Fitting a minibinder to a patch of strands and loop

A protein surface built from beta strands poses a mixed chemical problem. Its oily side chains are best shielded from water, but they lie among backbone groups and charges that are costly to bury without a polar partner. The site here, on a ChsH2 C-terminal OB-fold domain-containing protein from Geobacteraceae, has that mix, spread across several strands and a neighboring loop.

The target sequence is: MSVSSGGGREMERRGTIYTYSVVHSGIGAFQEITPYVLAVVEENMKKRMARVVGYSDKTAITIGMEVTFLTDDERGNPVYTFG

The starting design is a 94-residue minibinder: NINIREKKFTIEKGESIEGRLGKAEKFIKLVIKILKKIGSKKAKKVLKIAKKSLKVVKKIKKRVKKGKKNISEDEEWAINGIVVRLKADVYDLN

Modelled complex:
């Protein structure tokens, strides 16, 4: 029996970065989480606005890069991480 | 070239509020140029959104320049979100 082992089905949910912006300087609570990445992430052919955590000055972001789903925030927006 | 998806948009450490607004304005103007060049029905819909976004950024920029205060957290998210979303919308026209 052949079992599909693609990401996001029975294992880790993964998406890909469709577009992004890096923010190194934020206001208020966002200043505490800088640098952060605001992205459109595609998962299961759906594109959603998301934050991607785990960014550092050594992170090389490319369009199409895979990211791992972590959670939905309190407003239902997805949060992903690099790696 | 209409490879806007990969065009870098980064808010640098220590960058002024006016600088951030200027970068957003410049980017949206670039998007408007691209959308006019494409000219399709879908591009015209995105163009309307881009023009509204430009007006919002210009209003905030005017307020900040008059010394009226910084932008709010909600405005920062909105401006950055505009950029990221417009990049996606333009790419989807290709």
């Amino acid at each position: 029996m052949s079992v599909s082992s693609g990401g996001g089905r029975e294992m880790e949910r993964r998406g890909t970065i469709y577009t992004y912006s890096v923010v190194h300087s934020g206001i208020g609570a966002f200043q505490e989480i800088t640098p952060y990445v605001l992205a459109v992430v595609e998962e299961n052919m759906k594109k959603r606005m998301a934050r991607v955590v785990g960014y550092s000055d050594k992170t090389a972001i490319t369009i199409g890069m895979e990211v791992t789903f972590l959670t939905d925030d309190e407003r239902g927006n997805p949060v992903y991480t690099f790696g | 070239n209409i490879n806007i998806r990969e065009k870098k948009f980064t808010i640098e450490k220590g960058e002024s509020i006016e600088g951030r607004l200027g970068k957003a304005e410049k980017f949206i103007k670039l998007v408007i140029k691209i959308l006019k060049k494409i000219g399709s029905k879908k591009a015209k819909k995105v163009l309307k959104i881009a023009k509204k976004s430009l007006k919002v950024v210009k209003k905030i920029k005017k307020r900040v320049k008059k010394g009226k205060k910084n932008i709010s957290e909600d405005e920062e998210w909105a401006i950055n979100g505009i950029v990221v979303r417009l990049k996606a919308d333009v790419y989807d026209l290709n």

All the structures and binding outcomes here are computed predictions, and none has been measured.

In the starting model, the binder's third helix lies across the target's strands. At one end, binder Glu73 and Glu76 meet the target stretch from Gly26 to Phe30. In the middle, binder Trp77 and Val84 cover a hydrophobic patch that includes target Leu38 and Met49. At the far end, binder Ala88, Tyr91 and Asp92 gather around target Tyr18. Alongside, a binder loop carrying Phe9 and Ile11 hydrogen-bonds through its backbone to the target between Ser21 and His24.

Each step applies mutations chosen by a script to the working design, meaning the best binder so far, and is judged against it.

The first step changes Lys87 to Tyr and Ala88 to Leu, both in the third helix. On this prediction, the pair would make binding far weaker. Lys87 rests against target Thr19 and hydrogen-bonds to the backbone of target Tyr20, while Ala88 tucks against target Tyr18 and Val40. The variant cannot be placed on the target with any confidence, so there are no new contacts to inspect. Crowding is plausible, since two bulky groups arrive where the helix already sits close, but neither can be blamed alone. Both are discarded.

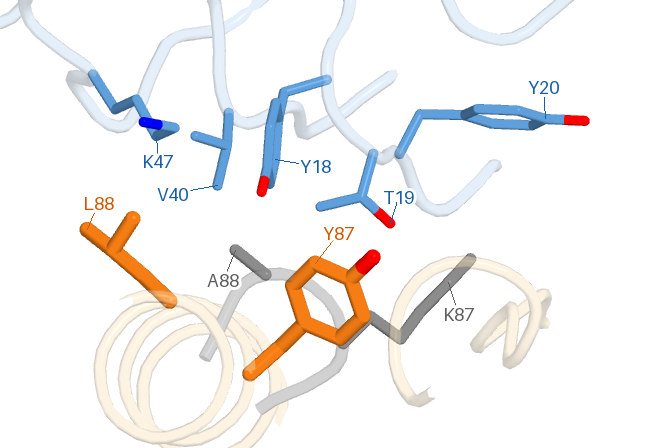
Binder Lys87 to Tyr and Ala88 to Leu near target Tyr18, Thr19, Tyr20 and Val40, with old side chains in gray, new ones in orange and target residues in blue. In every panel, a dashed line is a polar contact in that particular model; the discussion ignores those that don't recur across predictions.

If the binder takes Glu12 to Asp in its loop and Glu73 to Tyr in its third helix, the complex is expected to form less readily. Position 12 only grazes target His24 and Ser25 with either side chain. Glu73 leans on target Phe30 and hydrogen-bonds to the backbone of target Ala29. Tyrosine keeps the Phe30 contact and reaches target Arg75, but gives up that bond. Further along, binder Val84 loses touch with target Thr19 and Leu38, although other contacts appear. The missing Ala29 bond is a reasonable suspect, and the starting design stays.

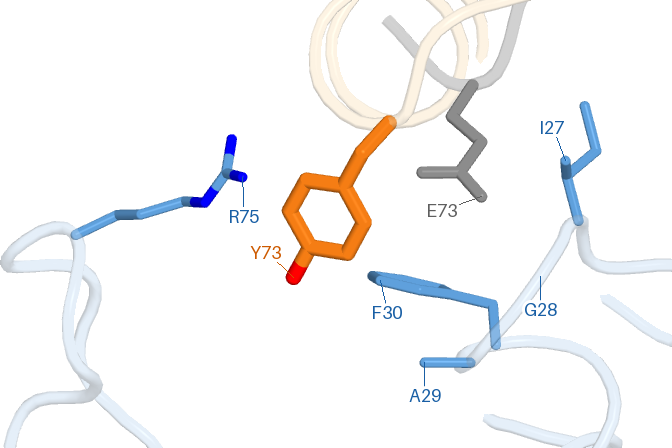
Binder Glu73 to Tyr beside target Ile27, Ala29, Phe30 and Arg75.

Next come Trp77 to Tyr and Gly81 to Gln, a turn apart on the third helix. The computed verdict is an improved binder. Tyr77 keeps the tryptophan's contacts with target Phe30 and Leu38 and adds target Tyr36. Gly81, with no side chain, hardly reaches target Leu38 and Met49, whereas glutamine lies against both. The pair probably covers the hydrophobic patch more fully, and replacing glycine also tends to steady a helix, though the credit cannot be divided. Both mutations enter the working design.

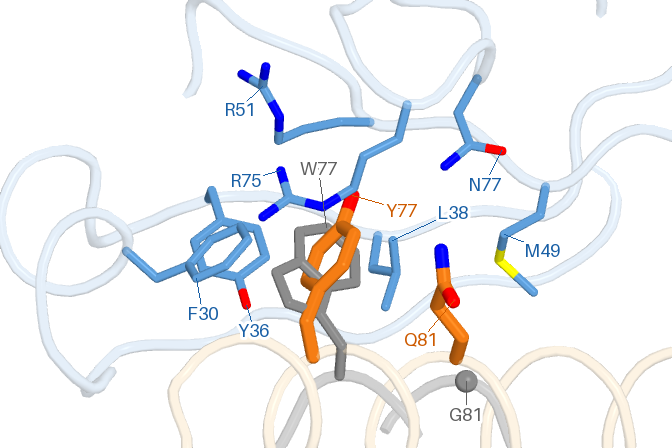
Binder Trp77 to Tyr and Gly81 to Gln with target Phe30, Tyr36, Leu38 and Met49.

With Gly67 to Tyr in a loop and Glu73 to Asp in the third helix, the modelled complex holds together less tightly than that of the working design. Position 67 has no lasting contact with the target before or after. Glu73 now touches target Ile27 and Phe30 and bonds to the Ala29 backbone, and aspartate keeps all of this while adding target Gly28. The contacts do not explain the decline, and neither mutation is kept.

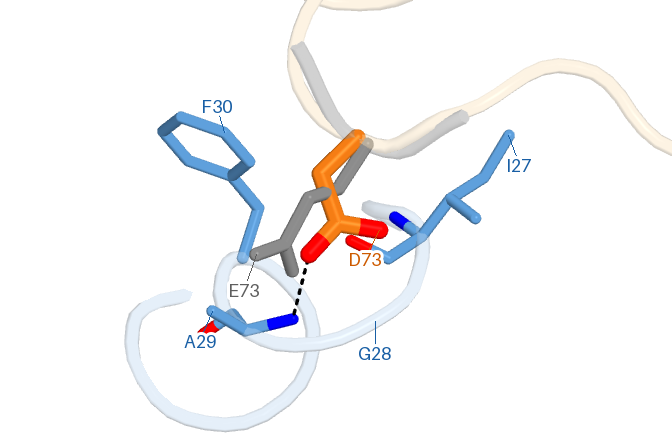
Binder Glu73 to Asp next to target Ile27, Gly28, Ala29 and Phe30.

The following step makes Glu73 to Asp alone, and its predicted effect on binding is unfavorable. The bond to target Ala29 and the contact with target Phe30 survive, but this time the contact with target Ile27 goes. Aspartate has the same charge as glutamate and is one methylene shorter, which suggests that reach matters here. The Ile27 contact may be only part of it, since the previous variant retains it and still falls behind. Glu73 stays.

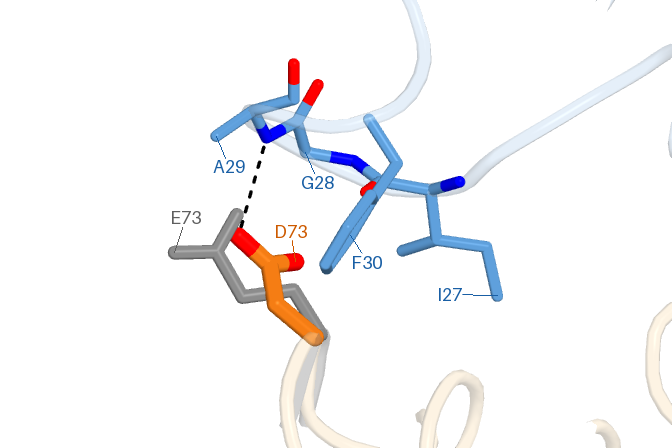
Binder Glu73 to Asp against the target stretch from Ile27 to Phe30.

Pairing Val56 to Ile, in the second helix, with Glu73 to Asp would make binding weaker, according to the prediction. Neither side chain at position 56 settles on the target. Asp73 again holds target Ala29 and Phe30 while letting go of Ile27, and binder Thr10 picks up target Val22. The shorter acid could account for the result by itself, and the isoleucine does not rescue it. The working design is unchanged.

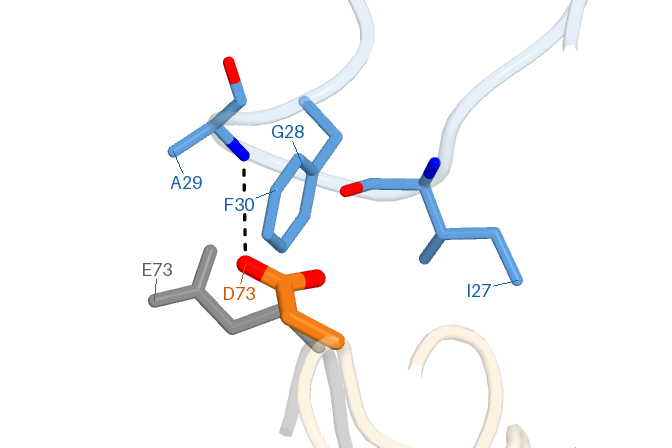
Binder Glu73 to Asp, shown with target Ile27, Gly28, Ala29 and Phe30.

If the binder's loop undergoes Phe9 to Ile, the complex is predicted to form about as readily. Position 9 hydrogen-bonds to target Ser21 through its backbone, and isoleucine does the same. A main-chain interaction can survive a change of side chain, which is probably why the ring is dispensable. With no clear gain, Phe9 remains.

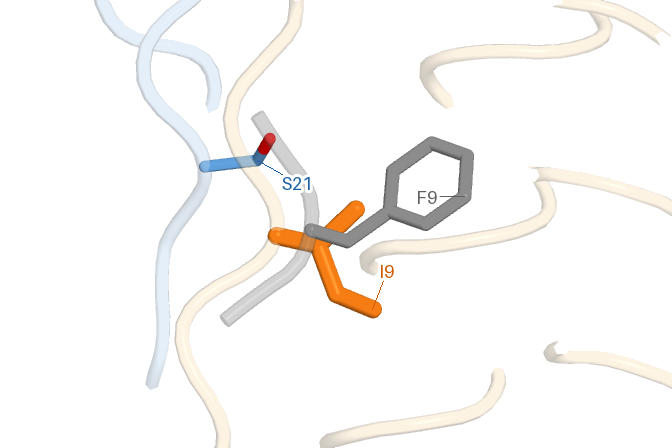
Binder Phe9 to Ile beside target Ser21.

Another step combines Arg20 to Glu in the first helix with Gln81 to Tyr in the third. The predicted verdict is an impaired binder. Arg20 touches and hydrogen-bonds to target Ser25, whereas the shorter, oppositely charged glutamate finds no stable partner on the target. Tyr81 keeps target Met49 but loses target Leu38. Binder Ile11 also loses its backbone pairing with target Val22 and His24 and its contact with Val23, so the loop seems to loosen. Either mutation could be responsible, and both are dropped.

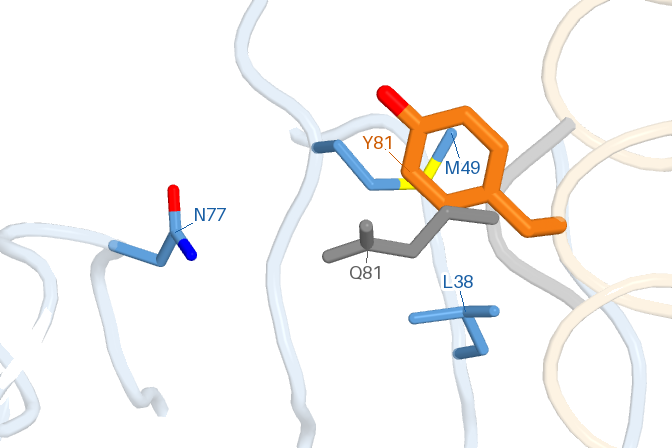
Binder Gln81 to Tyr near target Leu38, Met49 and Asn77.

For Asp92 to Leu, at the far end of the third helix, the computed effect on binding is unfavorable. The aspartate hydrogen-bonds to target Tyr18 and forms a salt bridge with target Lys47. Leucine lies against both residues, but a hydrocarbon side chain can supply neither interaction. This corner appears to reward a matching charge and a hydrogen-bond acceptor more than simple covering, so Asp92 stays.

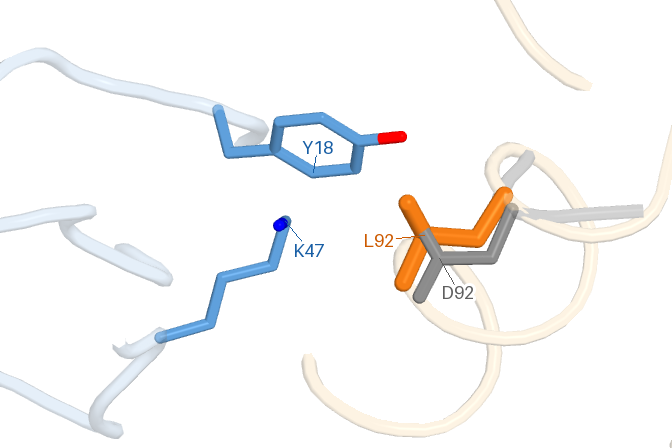
Binder Asp92 to Leu with target Tyr18 and Lys47.

Arg20 to Lys in the first helix arrives together with Tyr91 to Arg in the third. On this prediction, they would make binding stronger. Lys20 keeps the positive charge and hydrogen-bonds to the backbone of target Ser25. Arg91 rests on target Tyr18, as the tyrosine does, and adds a bond to its backbone. Elsewhere, binder Asn80 gains target Val23 and binder Lys87 bonds to target Ser21, while the binder loop loses some backbone bonds. Long, flexible donors may reach the target's main chain more easily, but neither mutation is tested alone. Both are carried forward.

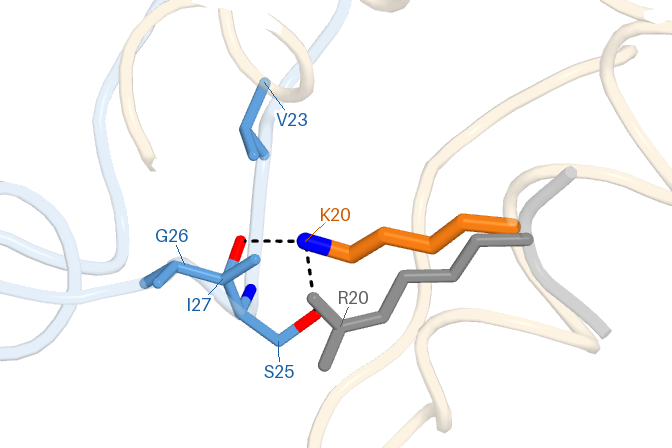
Binder Arg20 to Lys near target Val23, Ser25, Gly26 and Ile27.

The variant with Val31 to Ala, in the first helix, is predicted to bind far less tightly than the working design. Neither residue makes sustained contact with the target, and the modest reshuffling at the interface does not explain so large a drop. One possibility is that valine helps pack the binder's own helices, and that trimming it leaves the binding face poorly supported. Val31 is retained.

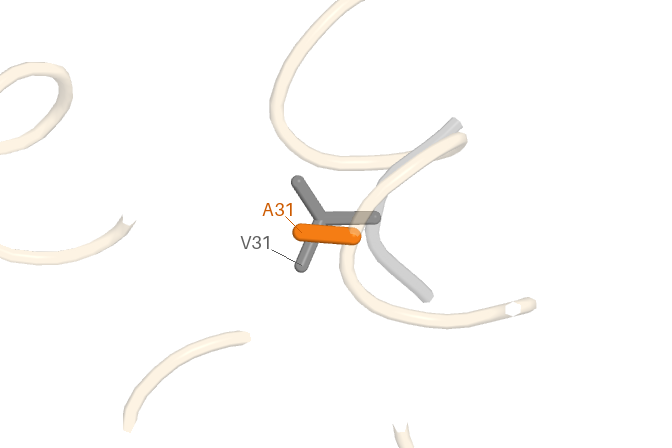
Binder Val31 to Ala, with no target residue near enough to be drawn.

Asn80 to Val, in the middle of the third helix, has essentially no predicted effect on binding. Asparagine touches target Val23 and hydrogen-bonds to target Tyr36. Valine keeps Val23 and exchanges the bond for contact with target Leu38. Meanwhile binder Ile11 regains its backbone bond to target Val22, and binder Ile17 slips off target Ile27. The gains and losses seem to cancel, and Asn80 stays.

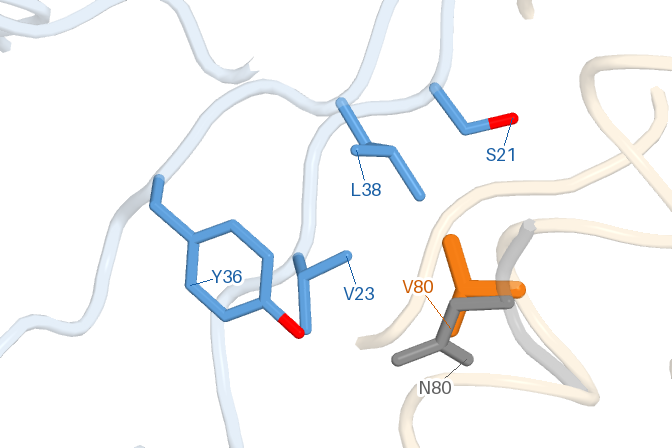
Binder Asn80 to Val among target Ser21, Val23, Tyr36 and Leu38.

Then come Ile17 to Ser in the first helix and Lys87 to Leu in the third. The modelled verdict is a severely impaired binder. Ile17 makes a hydrophobic contact with target Ile27 that the small, polar serine does not maintain. Leu87 still touches target Thr19 but lacks the lysine's hydrogen bonds to target Ser21 and the Tyr20 backbone. Binder Tyr77 and Asn80 also part from target Tyr36. Each mutation appears to put mismatched chemistry opposite its partner, though their shares are unknown. Neither is kept.

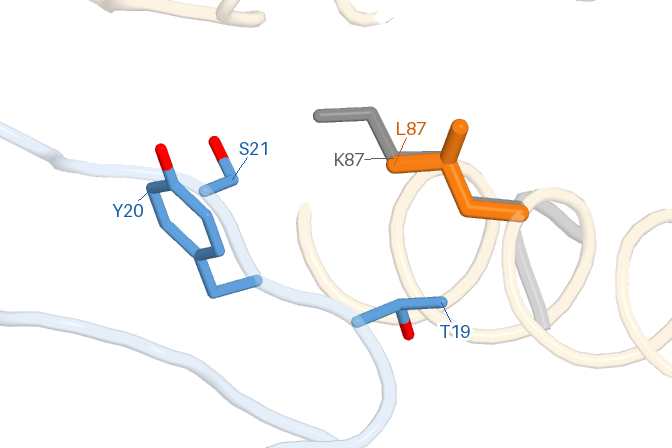
Binder Lys87 to Leu beside target Thr19, Tyr20 and Ser21.

With Glu73 to Asp and Glu76 to Leu, both early in the third helix, the binder is expected to hold the target less tightly. Asp73 retains the glutamate's contacts and adds target Gly28. Leu76 still lies on target Gly26 and Ile27 but loses the hydrogen bond to the Ile27 backbone. Because the aspartate is already unfavorable on its own, this step cannot show what the leucine costs. Both glutamates remain.

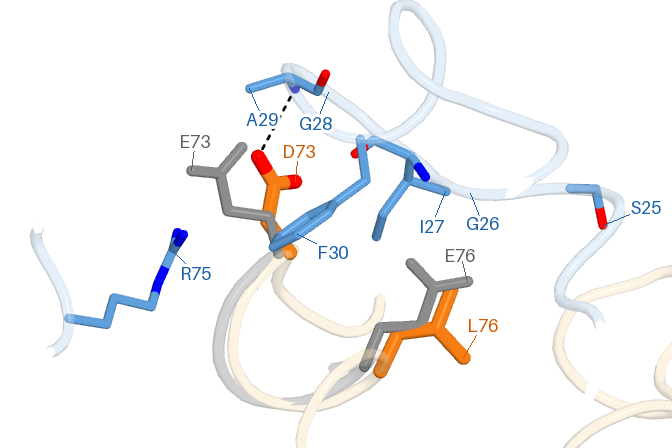
Binder Glu73 to Asp and Glu76 to Leu along target Ser25 to Phe30, with target Arg75.

For Asp74 to Glu, in the same part of the helix, the computed effect on binding is about neutral. Both acids form a salt bridge with target Arg75. In contrast to position 73, length seems to matter little, perhaps because a flexible arginine can adjust to its partner in a way that a backbone cannot. The working design keeps Asp74.

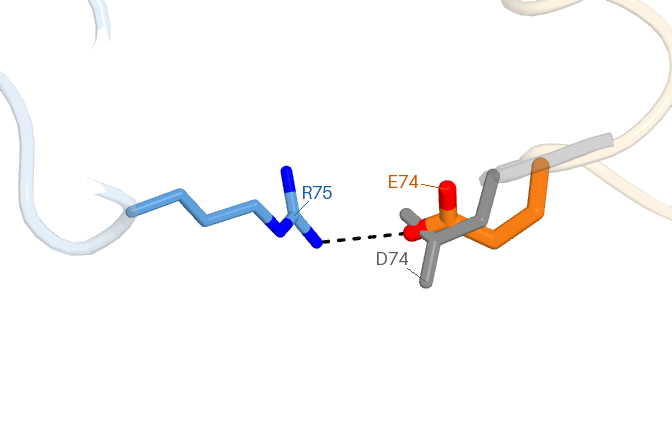
Binder Asp74 to Glu opposite target Arg75.

Val31 to Ala in the first helix, combined with Glu76 to Leu in the third, would make binding far weaker on this prediction. The binder shifts on the target. Position 31 is still away from the interface, and Leu76 now has no firm contact with target Gly26 or Ile27. Binder Lys20, Glu73 and Asp74 lose their polar links to target Ser25, Ala29 and Arg75, respectively. Since the alanine alone causes a large drop, it is the likelier main cause, though the leucine may contribute to the shift. Both are discarded.

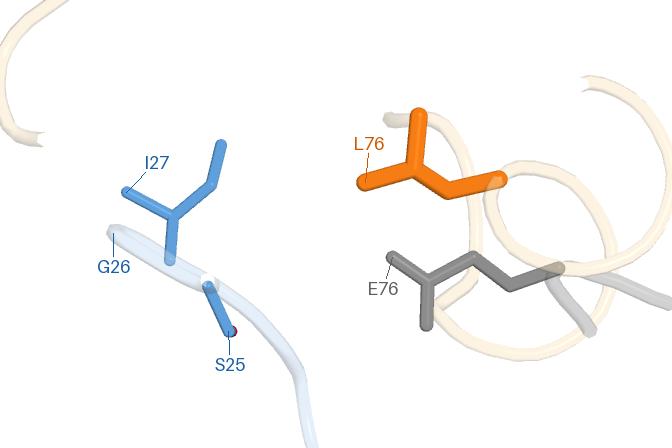
Binder Glu76 to Leu near target Ser25, Gly26 and Ile27.

If the third helix takes Gln81 to Tyr and Val84 to Leu, the complex is predicted to form far less readily. Gln81 covers target Leu38 and Met49. Val84 sits among those residues and target Tyr20, Ser21 and Ala39, with a backbone bond to target Thr19. No reliable arrangement emerges for the variant. Enlarging two side chains at the snug center of the interface may stop the helix from seating, but neither is isolated, and the working design stands.

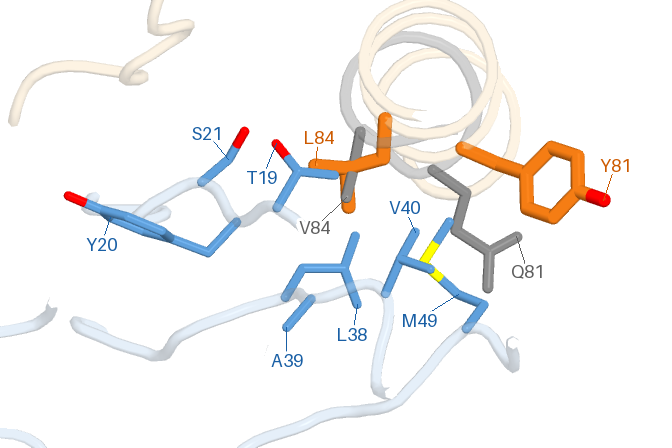
Binder Gln81 to Tyr and Val84 to Leu with target Thr19, Tyr20, Ser21, Leu38, Ala39 and Met49.

Arg91 to Met revisits the far end of the third helix. The predicted verdict is a greatly improved binder. Methionine gives up the arginine's bond to the backbone of target Tyr18, stays against that residue and adds target Thr19. Elsewhere, binder Phe9 regains its bond to target Ser21, binder Ile11 touches target Ser25, and binder Arg85 bonds to the backbone of target Lys47, while binder Lys20 and Glu76 lose their bonds to the target's main chain. A flexible, uncharged side chain may fit here without the cost of pulling a charge out of water, although the wider adjustments could matter too. Met91 is kept.

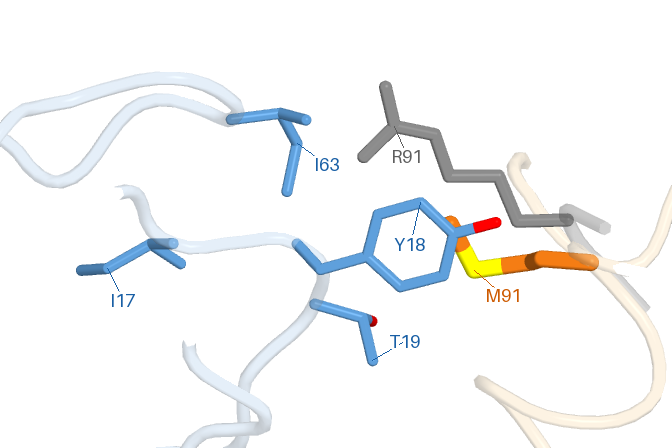
Binder Arg91 to Met among target Ile17, Tyr18, Thr19 and Ile63.

The best design overall differs from the start by Arg20 to Lys, Trp77 to Tyr, Gly81 to Gln and Tyr91 to Met. It is predicted to bind far better than the starting design, and its interface is modelled with confidence.

Its sequence is: NINIREKKFTIEKGESIEGKLGKAEKFIKLVIKILKKIGSKKAKKVLKIAKKSLKVVKKIKKRVKKGKKNISEDEEYAINQIVVRLKADVMDLN

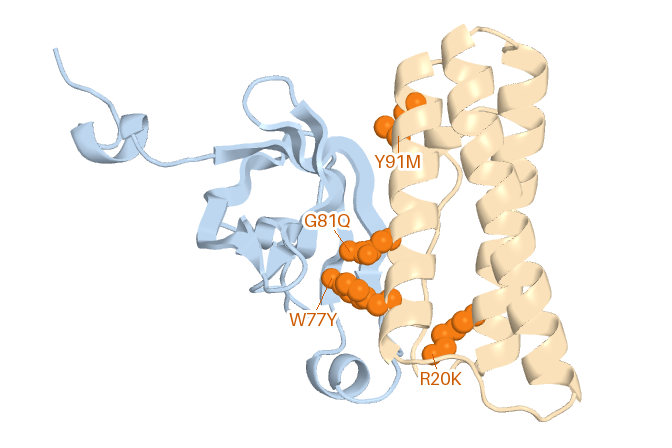
The whole final complex, with the target in pale blue, the binder in pale orange and the side chains that differ from the start as orange spheres.

For this target, the predictions favor a helix that fits closely over the hydrophobic patch. Binder Tyr77 and Gln81, as a pair, cover target Phe30, Tyr36, Leu38 and Met49. Compact Val84 and Ala88 sit where the helix comes close, and a flexible, nonpolar Met91 lies against target Tyr18 and Thr19. Both paired changes that add bulk at position 84 or 88 leave no convincing complex.

Around that center, the predictions favor specific polar partners: glutamate at binder position 73 for the backbone of target Ala29, and aspartate at 92 for target Tyr18 and Lys47. Paired mutations suggest, less firmly, keeping a hydrophobic residue at 17, a positive hydrogen-bond donor at 20 and lysine at 87. The binder loop contributes backbone bonds and tolerates isoleucine at 9, while 74 accepts either acid and 80 accepts asparagine or valine. The changes to avoid are shortening the acid at 73, replacing the acid at 92 with a hydrocarbon, crowding the center of the helix, and trimming binder Val31, which matters in these models even though it lies away from the target.